Biochemist: The target is a toxin regulator from Bacillota.

Target sequence: MKQEKSTQEKEYAEYKAKMKPYEEVQLTDAKNKADAEKQRIEKENQVKAEKEAAEKKAAEEKAAEEARQKAAEAAKGYETGITYNQLARTPNDYIGKKVKFKGKVIQVLEGTTETQIRLAVNGDYDSVLYCAVPKSKTENTRILENDRITVMGISMGLLSYKSTMGGTITIPSISVDDWGQN

Starting minibinder: GKSKEPYYILNLSEFKNIDEAVEELKEAVKEAGLSEEDEKKLFEALDELKKAKDSGDQLARTSGFIMYFGRAVSKNPKLLEKFLEVLKKYKKQ

Predicted starting complex, target first:
């Protein structure tokens, strides 16, 4: 009996159809509230991450500026006016003293812990310094033969060694604290 | 004939008892209050300096000493004084 769907089934179907729009609004509203809360949390997390990244960048910039100011102030201490002739003629007077020299690199020997260079002061091959440069100062920029550089360091007196030809070489030695290309 | 104050020259062939000189410098380094890393590097450089007495590559073994000790003495006046004393004490006459 197709037309014998009970009155109860028909009334229930009409009730369901009447209520369906209200159920859909409640579900949609709950979803919209959940989505809004999710977006709010995501935005808060993004703002927090951006703030933390900005604070880290600012701290790094401040640390870098402080390091540059310390280096500039320390560099002034190497302007002692001590000359090559003073190191060569009266070396005992200058052991432990800060010095600054400009010159041409005429020999480079790269080691595992340091780079050894011979520096011709002002390009004068008769005024040669032995310089020991720490690896930390050449890791980003190598010193190469024929470079024009400035070295700042500590005078360590005369160093004597045998050349490959067997003669004795005696030249002033420098413990390099920093260097720069000219 | 000898002048009053001879030049201090770091020349390993002119040192008497380099082993003893290095040990005196090591004791001074321990007292200097350096960081553990800096002290270790100085001890290694001084050990290399000791080996240079028996080697044809004396200059290569001296470079570490010049570098690390020069940095240390620039910050430590007592260490500089000890270095000069050792140079005078152990230089051949």
């Amino acid at each position: 009996m197709k037309q014998e769907k009970s009155t109860q089934e028909k009334e229930y179907a009409e009730y369901k159809a009447k209520m369906k729009p209200y159920e859909e609004v409640q579900l949609t509203d709950a979803k919209n509230k959940a989505d809004a809360e999710k977006q709010r949390i995501e935005k808060e997390n993004q703002v927090k991450a951006e703030k933390e990244a900005a604070e880290k960048k600012a701290a790094e910039e401040k640390a870098a500026e402080e390091a540059r100011q310390k280096a500039a102030e320390a560099a002034k201490g190497y302007e002692t006016g001590i000359t090559y002739n003073q190191l060569a003629r009266t070396p005992n007077d200058y052991i432990g003293k800060k010095v600054k020299f400009k010159g041409k690199v005429i020999q480079v020997l790269e080691g595992t812990t340091e780079t050894q260079i011979r520096l011709a002061v002002n390009g004068d091959y008769d005024s040669v310094l032995y310089c020991a440069v720490p690896k930390s100062k050449t890791e980003n920029t190598r010193i190469l033969e024929n470079d024009r550089i400035t070295v700042m360091g500590i005078s360590m007196g005369l160093l004597s060694y045998k050349s490959t030809m067997g003669g004795t070489i005696t030249i002033p030695s420098i413990s390099v604290d920093d260097w720069g290309q000219n | 004939g000898k002048s009053k104050e001879p030049y201090y020259i770091l020349n390993l062939s002119e040192f008497k008892n380099i082993d003893e000189a290095v040990e005196e410098l090591k004791e001074a380094v321990k007292e200097a209050g350096l960081s553990e890393e800096d002290e270790k590097k100085l001890f290694e450089a001084l050990d290399e300096l000791k080996k240079a007495k028996d080697s044809g590559d004396q200059l290569a073994r001296t470079s570490g000493f010049i570098m690390y000790f020069g940095r240390a003495v620039s910050k430590n006046p007592k260490l500089l004084e000890k270095f000069l004393e050792v140079l005078k004490k152990y230089k051949k006459q």

All structures and binding outcomes here are predictions, with no measurements behind them.

What would you expect Tyr68Thr with Gly70Thr to do to the binder's grip?

Structural biologist: Probably weaken it greatly. In binder helix 3, Tyr68 grazes target Thr113, while Gly70 lies near target Ile154, Met156 and Ser175. The variant has no reliable modelled placement. Branched threonines may crowd the interface or strain the helix, but their effects can't be separated.

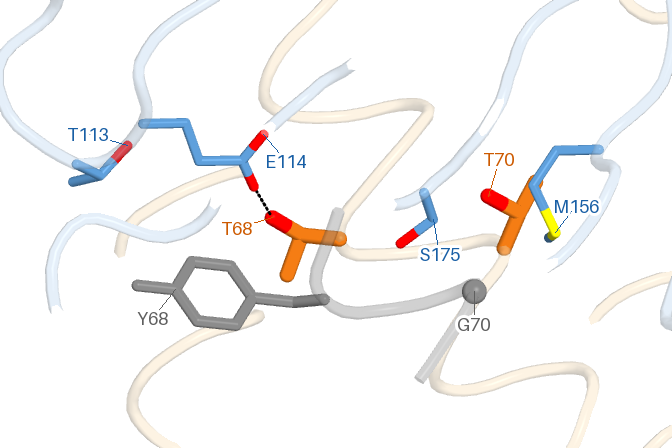
Tyr68Thr and Gly70Thr, with old side chains gray, new ones orange, and target Thr113, Glu114, Met156 and Ser175 blue. Each close-up shows one of several predicted models, with close polar atoms joined by dashes; the description keeps to bonds found in a majority of the models.

Biochemist: How do you rate Lys4Leu on the starting design?

Structural biologist: Harmful to predicted binding. Neither side chain at this loop position steadily touches the target. Binder Phe69 gains contact with target Met156, but binder Tyr7, Tyr8 and Leu80 lose interactions with target Arg89, Ile95 and Gly96, respectively, suggesting an indirect effect.

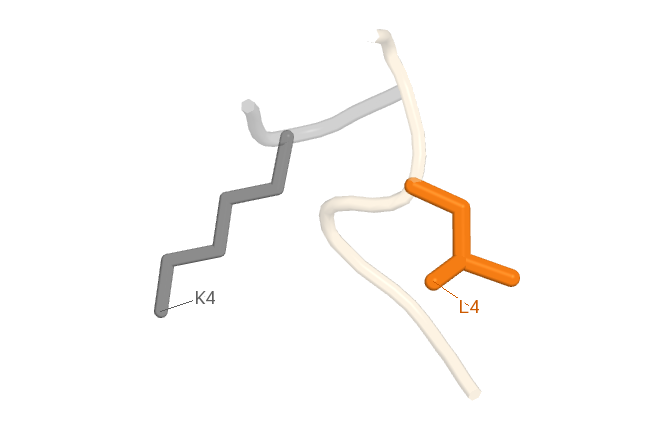
Lys4Leu, with the old binder laid onto the new pose and no target residue close enough to draw.

Biochemist: Would Gly64Lys compromise the binder's hold?

Structural biologist: Unlikely; the modelled hold tightens, making this the best design so far. In helix 3, glycine skims target Glu114, and lysine lightly reaches Thr113 too. Its positive charge may suit the glutamate, though no salt bridge appears. Neighbours rearrange: binder Ser63 loses its hydrogen bond to target Glu114 but meets Tyr130, and binder Phe69 meets target Met156.

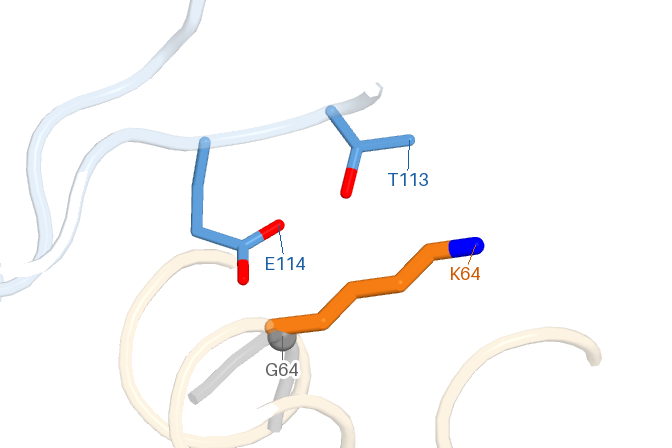
Gly64Lys beside target Thr113 and Glu114.

Biochemist: Keeping Lys64, do Glu5Tyr and Leu59Glu make the association less stable?

Structural biologist: Yes, far less stable in the prediction. Leu59 in helix 3 rests against target Tyr130 and Tyr161. Glutamate keeps the Tyr161 contact, adding a salt bridge to target Arg118 and a backbone hydrogen bond to Tyr130. Placing a charge among aromatic rings may cost more than those bonds repay. However, binder position 5 also loses a faint contact with target Asn92, so the blame is uncertain.

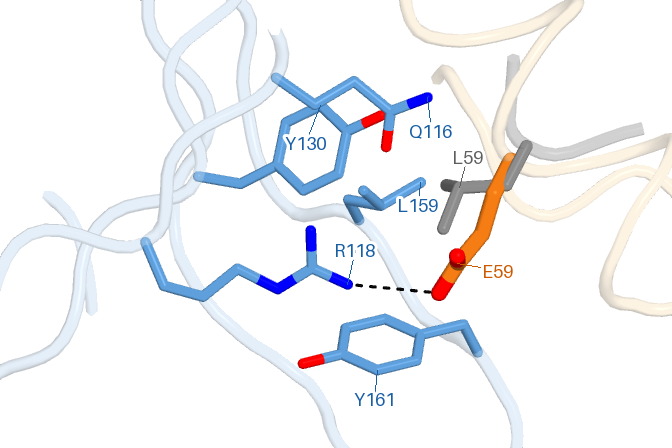
Leu59Glu among target Arg118, Tyr130 and Tyr161.

Biochemist: Does Pro6Ile hold the target more firmly than the best design so far?

Structural biologist: No, less firmly, as modelled. This loop proline makes a backbone hydrogen bond to target Asn92, whereas isoleucine leans on target Pro91. Binder Tyr8 gains contacts with target Leu158 and Thr170, but proline's rigidity may matter more.

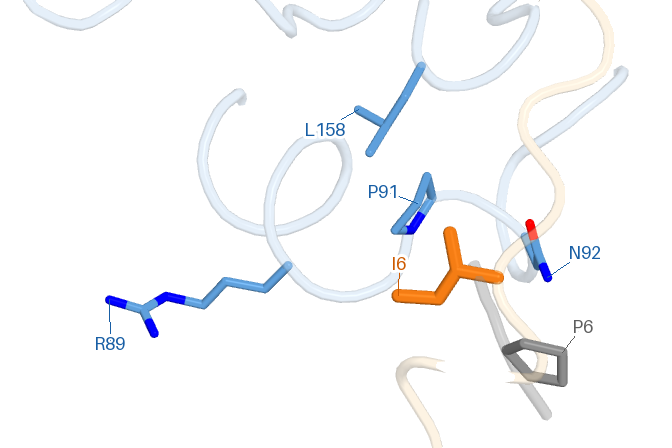
Pro6Ile near target Pro91 and Asn92.

Biochemist: Is Leu10Arg with Arg71Gly a gain, a loss or neutral?

Structural biologist: A predicted loss. The loop backbone at Leu10 hydrogen-bonds to the backbones of target Leu158 and Ser160. Arginine merely brushes Leu158, and binder Asn11 leaves Ser160. Gly71 gives up slight contact with target Pro134 and could loosen helix 3, so either substitution may contribute.

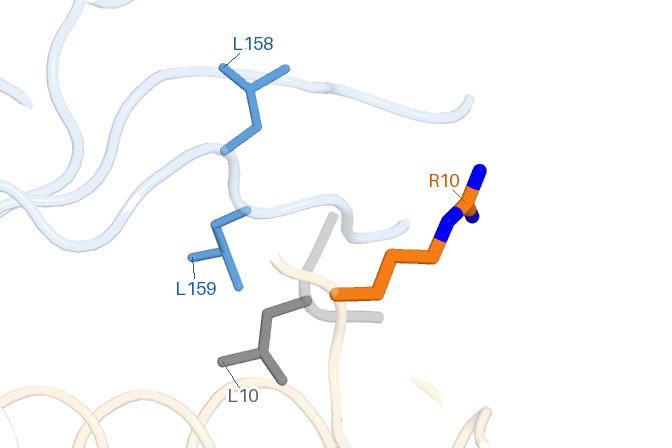
Leu10Arg beside target Leu158 and Leu159.

Biochemist: What should Tyr7Asn with Tyr8Thr do to binding?

Structural biologist: They are expected to weaken it. Binder Tyr7 lies against target Pro91, while binder Tyr8 contacts target Asn92 and makes a backbone hydrogen bond to it. Asn7 only grazes the target; Thr8 instead contacts target Leu159 and hydrogen-bonds to Ser160. The smaller residues seem to surrender the loop's original anchorage.

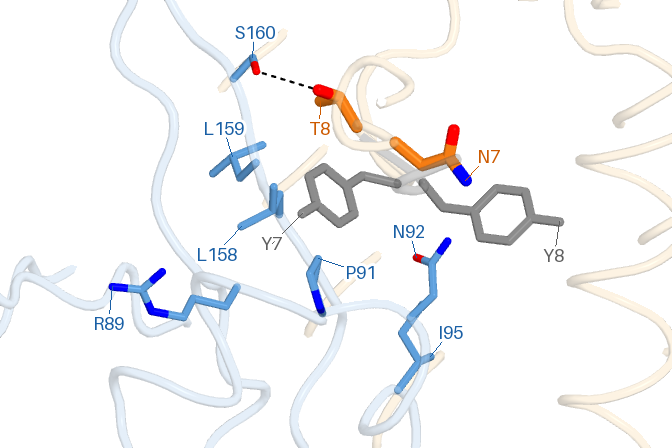
Tyr7Asn and Tyr8Thr with target Pro91, Asn92, Leu159 and Ser160.

Biochemist: How would you rate Glu5Met with Phe83Tyr?

Structural biologist: Beneficial, by prediction, and both carry forward. Loop residue 5 loses its light touch on target Asn92. In helix 4, Phe83 has no steady contact at this stage, while tyrosine just reaches target Met156. These small changes don't explain the gain.

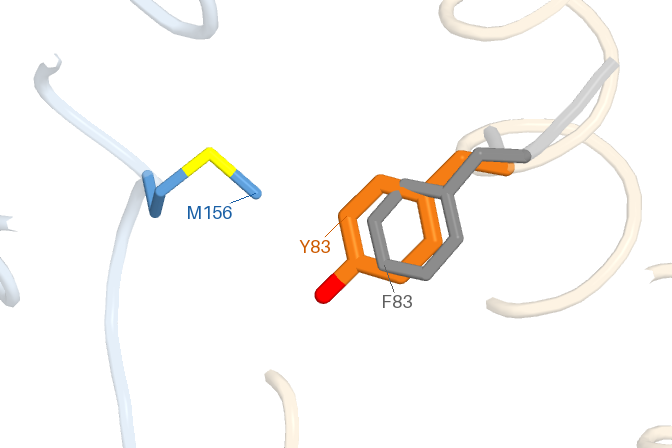
Phe83Tyr beside target Met156.

Biochemist: Would Tyr7Arg with Arg71Glu compromise the hold?

Structural biologist: Yes, the computed hold weakens. Arg7 keeps tyrosine's interactions with target Arg89 and Pro91, adding contact with Leu158 and a hydrogen bond to Ala88's backbone. Glu71 loses arginine's slight contact with target Asp177, which might repel it, and binder Phe69 leaves target Met156.

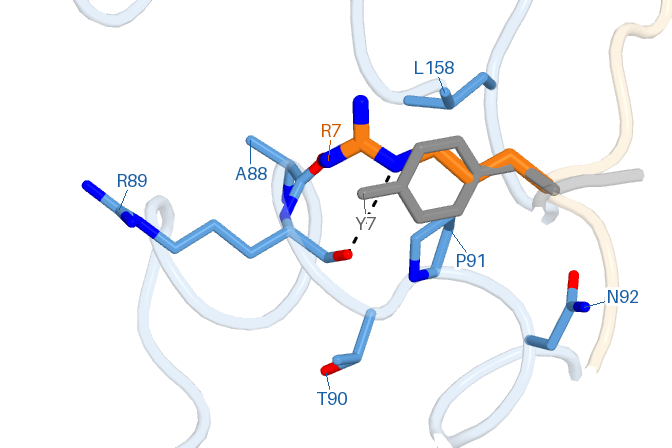
Tyr7Arg with target Ala88, Arg89, Pro91 and Leu158.

Biochemist: Do Ala60Thr and Arg71His destabilize the association?

Structural biologist: Yes, it is predicted to be less stable. In helix 3, Thr60 hydrogen-bonds to target Gln116, which alanine only skims. But His71 loses the approach to target Asp177, and binder Tyr7 loses its bond to target Arg89's backbone. The new bond apparently doesn't compensate.

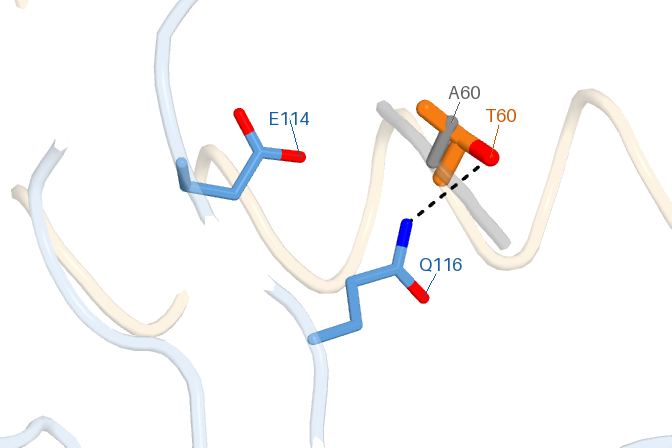
Ala60Thr beside target Glu114 and Gln116.

Biochemist: Does Ser3Gly leave the target more firmly bound?

Structural biologist: No, less firmly in the model. Neither loop residue has a lasting target contact, so contacts offer no explanation. Glycine's flexibility might be a cost.

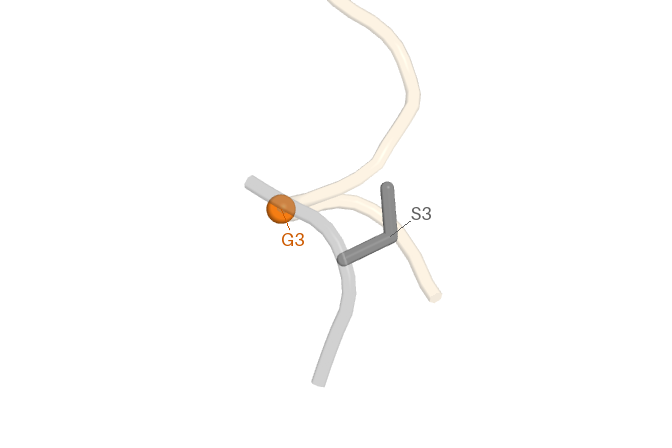
Ser3Gly, with the old binder overlaid on the new pose and no target residue near enough to show.

Biochemist: Gain, loss or neutral for Leu10Gln with Leu84Met?

Structural biologist: A computed loss. Gln10 gives up leucine's backbone pairing with target Leu158 and Ser160 and its packing against Leu159. Binder Tyr7 and Tyr8 lose hydrogen bonds too. In helix 4, position 84 touches the target only lightly either way, so I suspect the loop depends on Leu10's hydrophobic side chain.

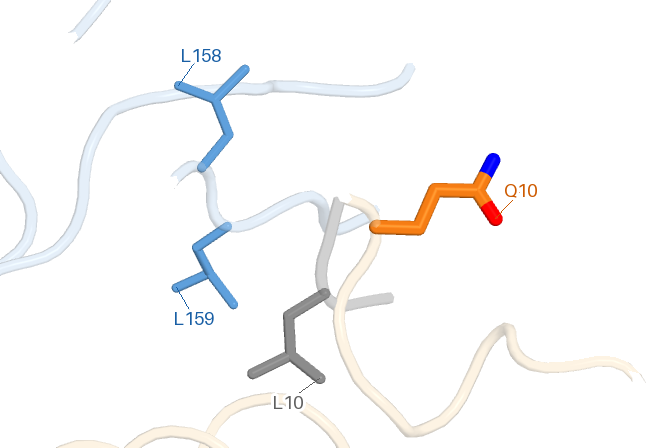
Leu10Gln beside target Leu158 and Leu159.

Biochemist: What do you expect from Val73Ile?

Structural biologist: Essentially no change in predicted binding, so valine stays. In helix 3, valine grazes target Gly96, while the larger isoleucine settles against Gly96 and Met156 without evident benefit.

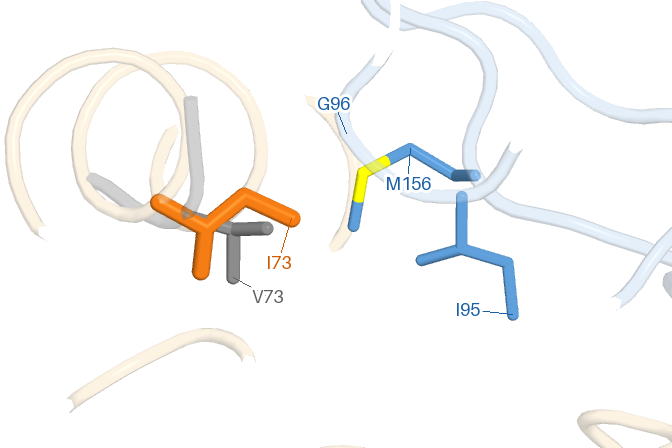
Val73Ile with target Ile95, Gly96 and Met156.

Biochemist: And your rating of Gly70Phe?

Structural biologist: Severely harmful to modelled binding. Glycine sits near target Ile154, Met156 and Ser175; with phenylalanine, the binder can't be placed confidently. Together with the earlier threonine variant, this suggests that helix 3 has little room for a side chain here.

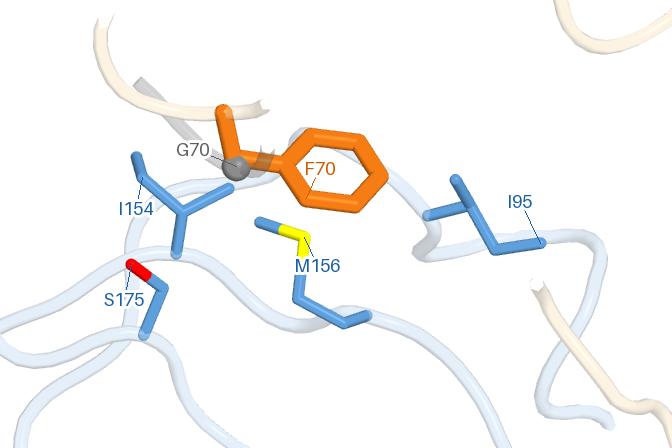
Gly70Phe with target Ile154, Met156 and Ser175.

Biochemist: Would Tyr7Arg with Lys91Gln loosen the hold?

Structural biologist: Unlikely; it is predicted to tighten, and both substitutions stay. Arg7 loses tyrosine's interactions with target Arg89, keeps Pro91 and adds Leu158, plausibly through its long aliphatic stem. Binder loop position 91 has no steady contact before or after. Neither substitution earns sole credit, but Arg71Glu now looks more suspect in the earlier pairing.

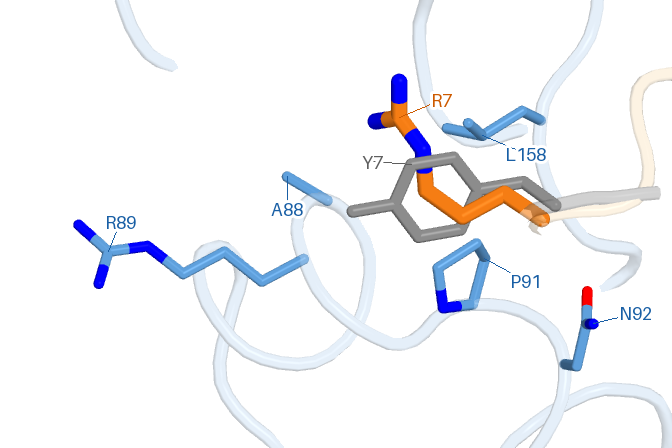
Tyr7Arg near target Arg89, Pro91 and Leu158.

Biochemist: Does Leu80Arg make the association less stable?

Structural biologist: No, the computed association becomes more stable, and arginine is kept. Like leucine, it lies against target Ile95 from helix 4, but it also hydrogen-bonds to the backbones of target Asn92 and Ile95. Its stem probably preserves the packing while its tip reaches carbonyl oxygens. Binder Leu84 also gains contact with Asn92.

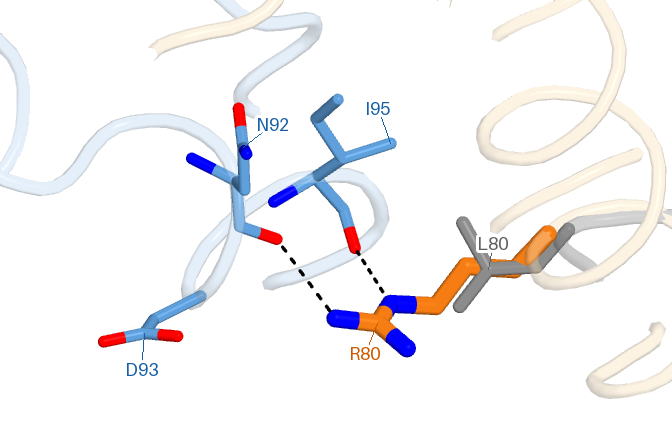
Leu80Arg with target Asn92, Asp93 and Ile95.

Biochemist: Which design is best overall?

Structural biologist: The one carrying Glu5Met, Tyr7Arg, Gly64Lys, Leu80Arg, Phe83Tyr and Lys91Gln. It is predicted to bind far better than the start, with a confidently modelled interface.

Final sequence: GKSKMPRYILNLSEFKNIDEAVEELKEAVKEAGLSEEDEKKLFEALDELKKAKDSGDQLARTSKFIMYFGRAVSKNPKLREKYLEVLKKYQKQ

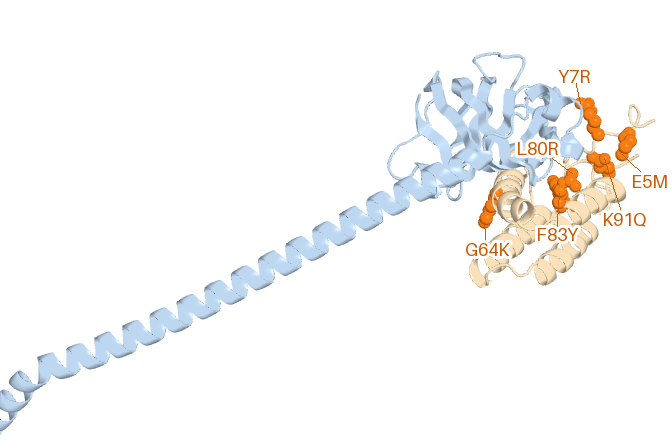
The final complex, target pale blue and binder pale orange, with substituted side chains as orange spheres.

Biochemist: What does this target want from a binder?

Structural biologist: The predictions favor a loop and two helices working together. In the binder's loop, they favor Pro6 and Tyr8 making backbone bonds to target Asn92, a long side chain at 7 against target Pro91, and hydrophobic Leu10 on target Leu159, its backbone paired with Leu158 and Ser160.

In helix 3, they favor nonpolar Leu59 against target Tyr130 and Tyr161, small polar Ser63 and positive Lys64 near target Glu114, and hydrophobic Ile66, Met67 and Phe69 across target Pro134, Met156 and Leu159. In helix 4, they favor aromatic Tyr83 by target Ile95 and Met156, and Arg80 combining packing with bonds to the target's backbone.

Above all, they disfavor bulk at binder Gly70. Charge at 59, polar residues at 10 and replacing Arg71 also look unfavorable, though that evidence comes only from paired substitutions. Even loop positions 3 and 4, without steady contacts, are sensitive, and an added contact alone doesn't ensure better predicted binding.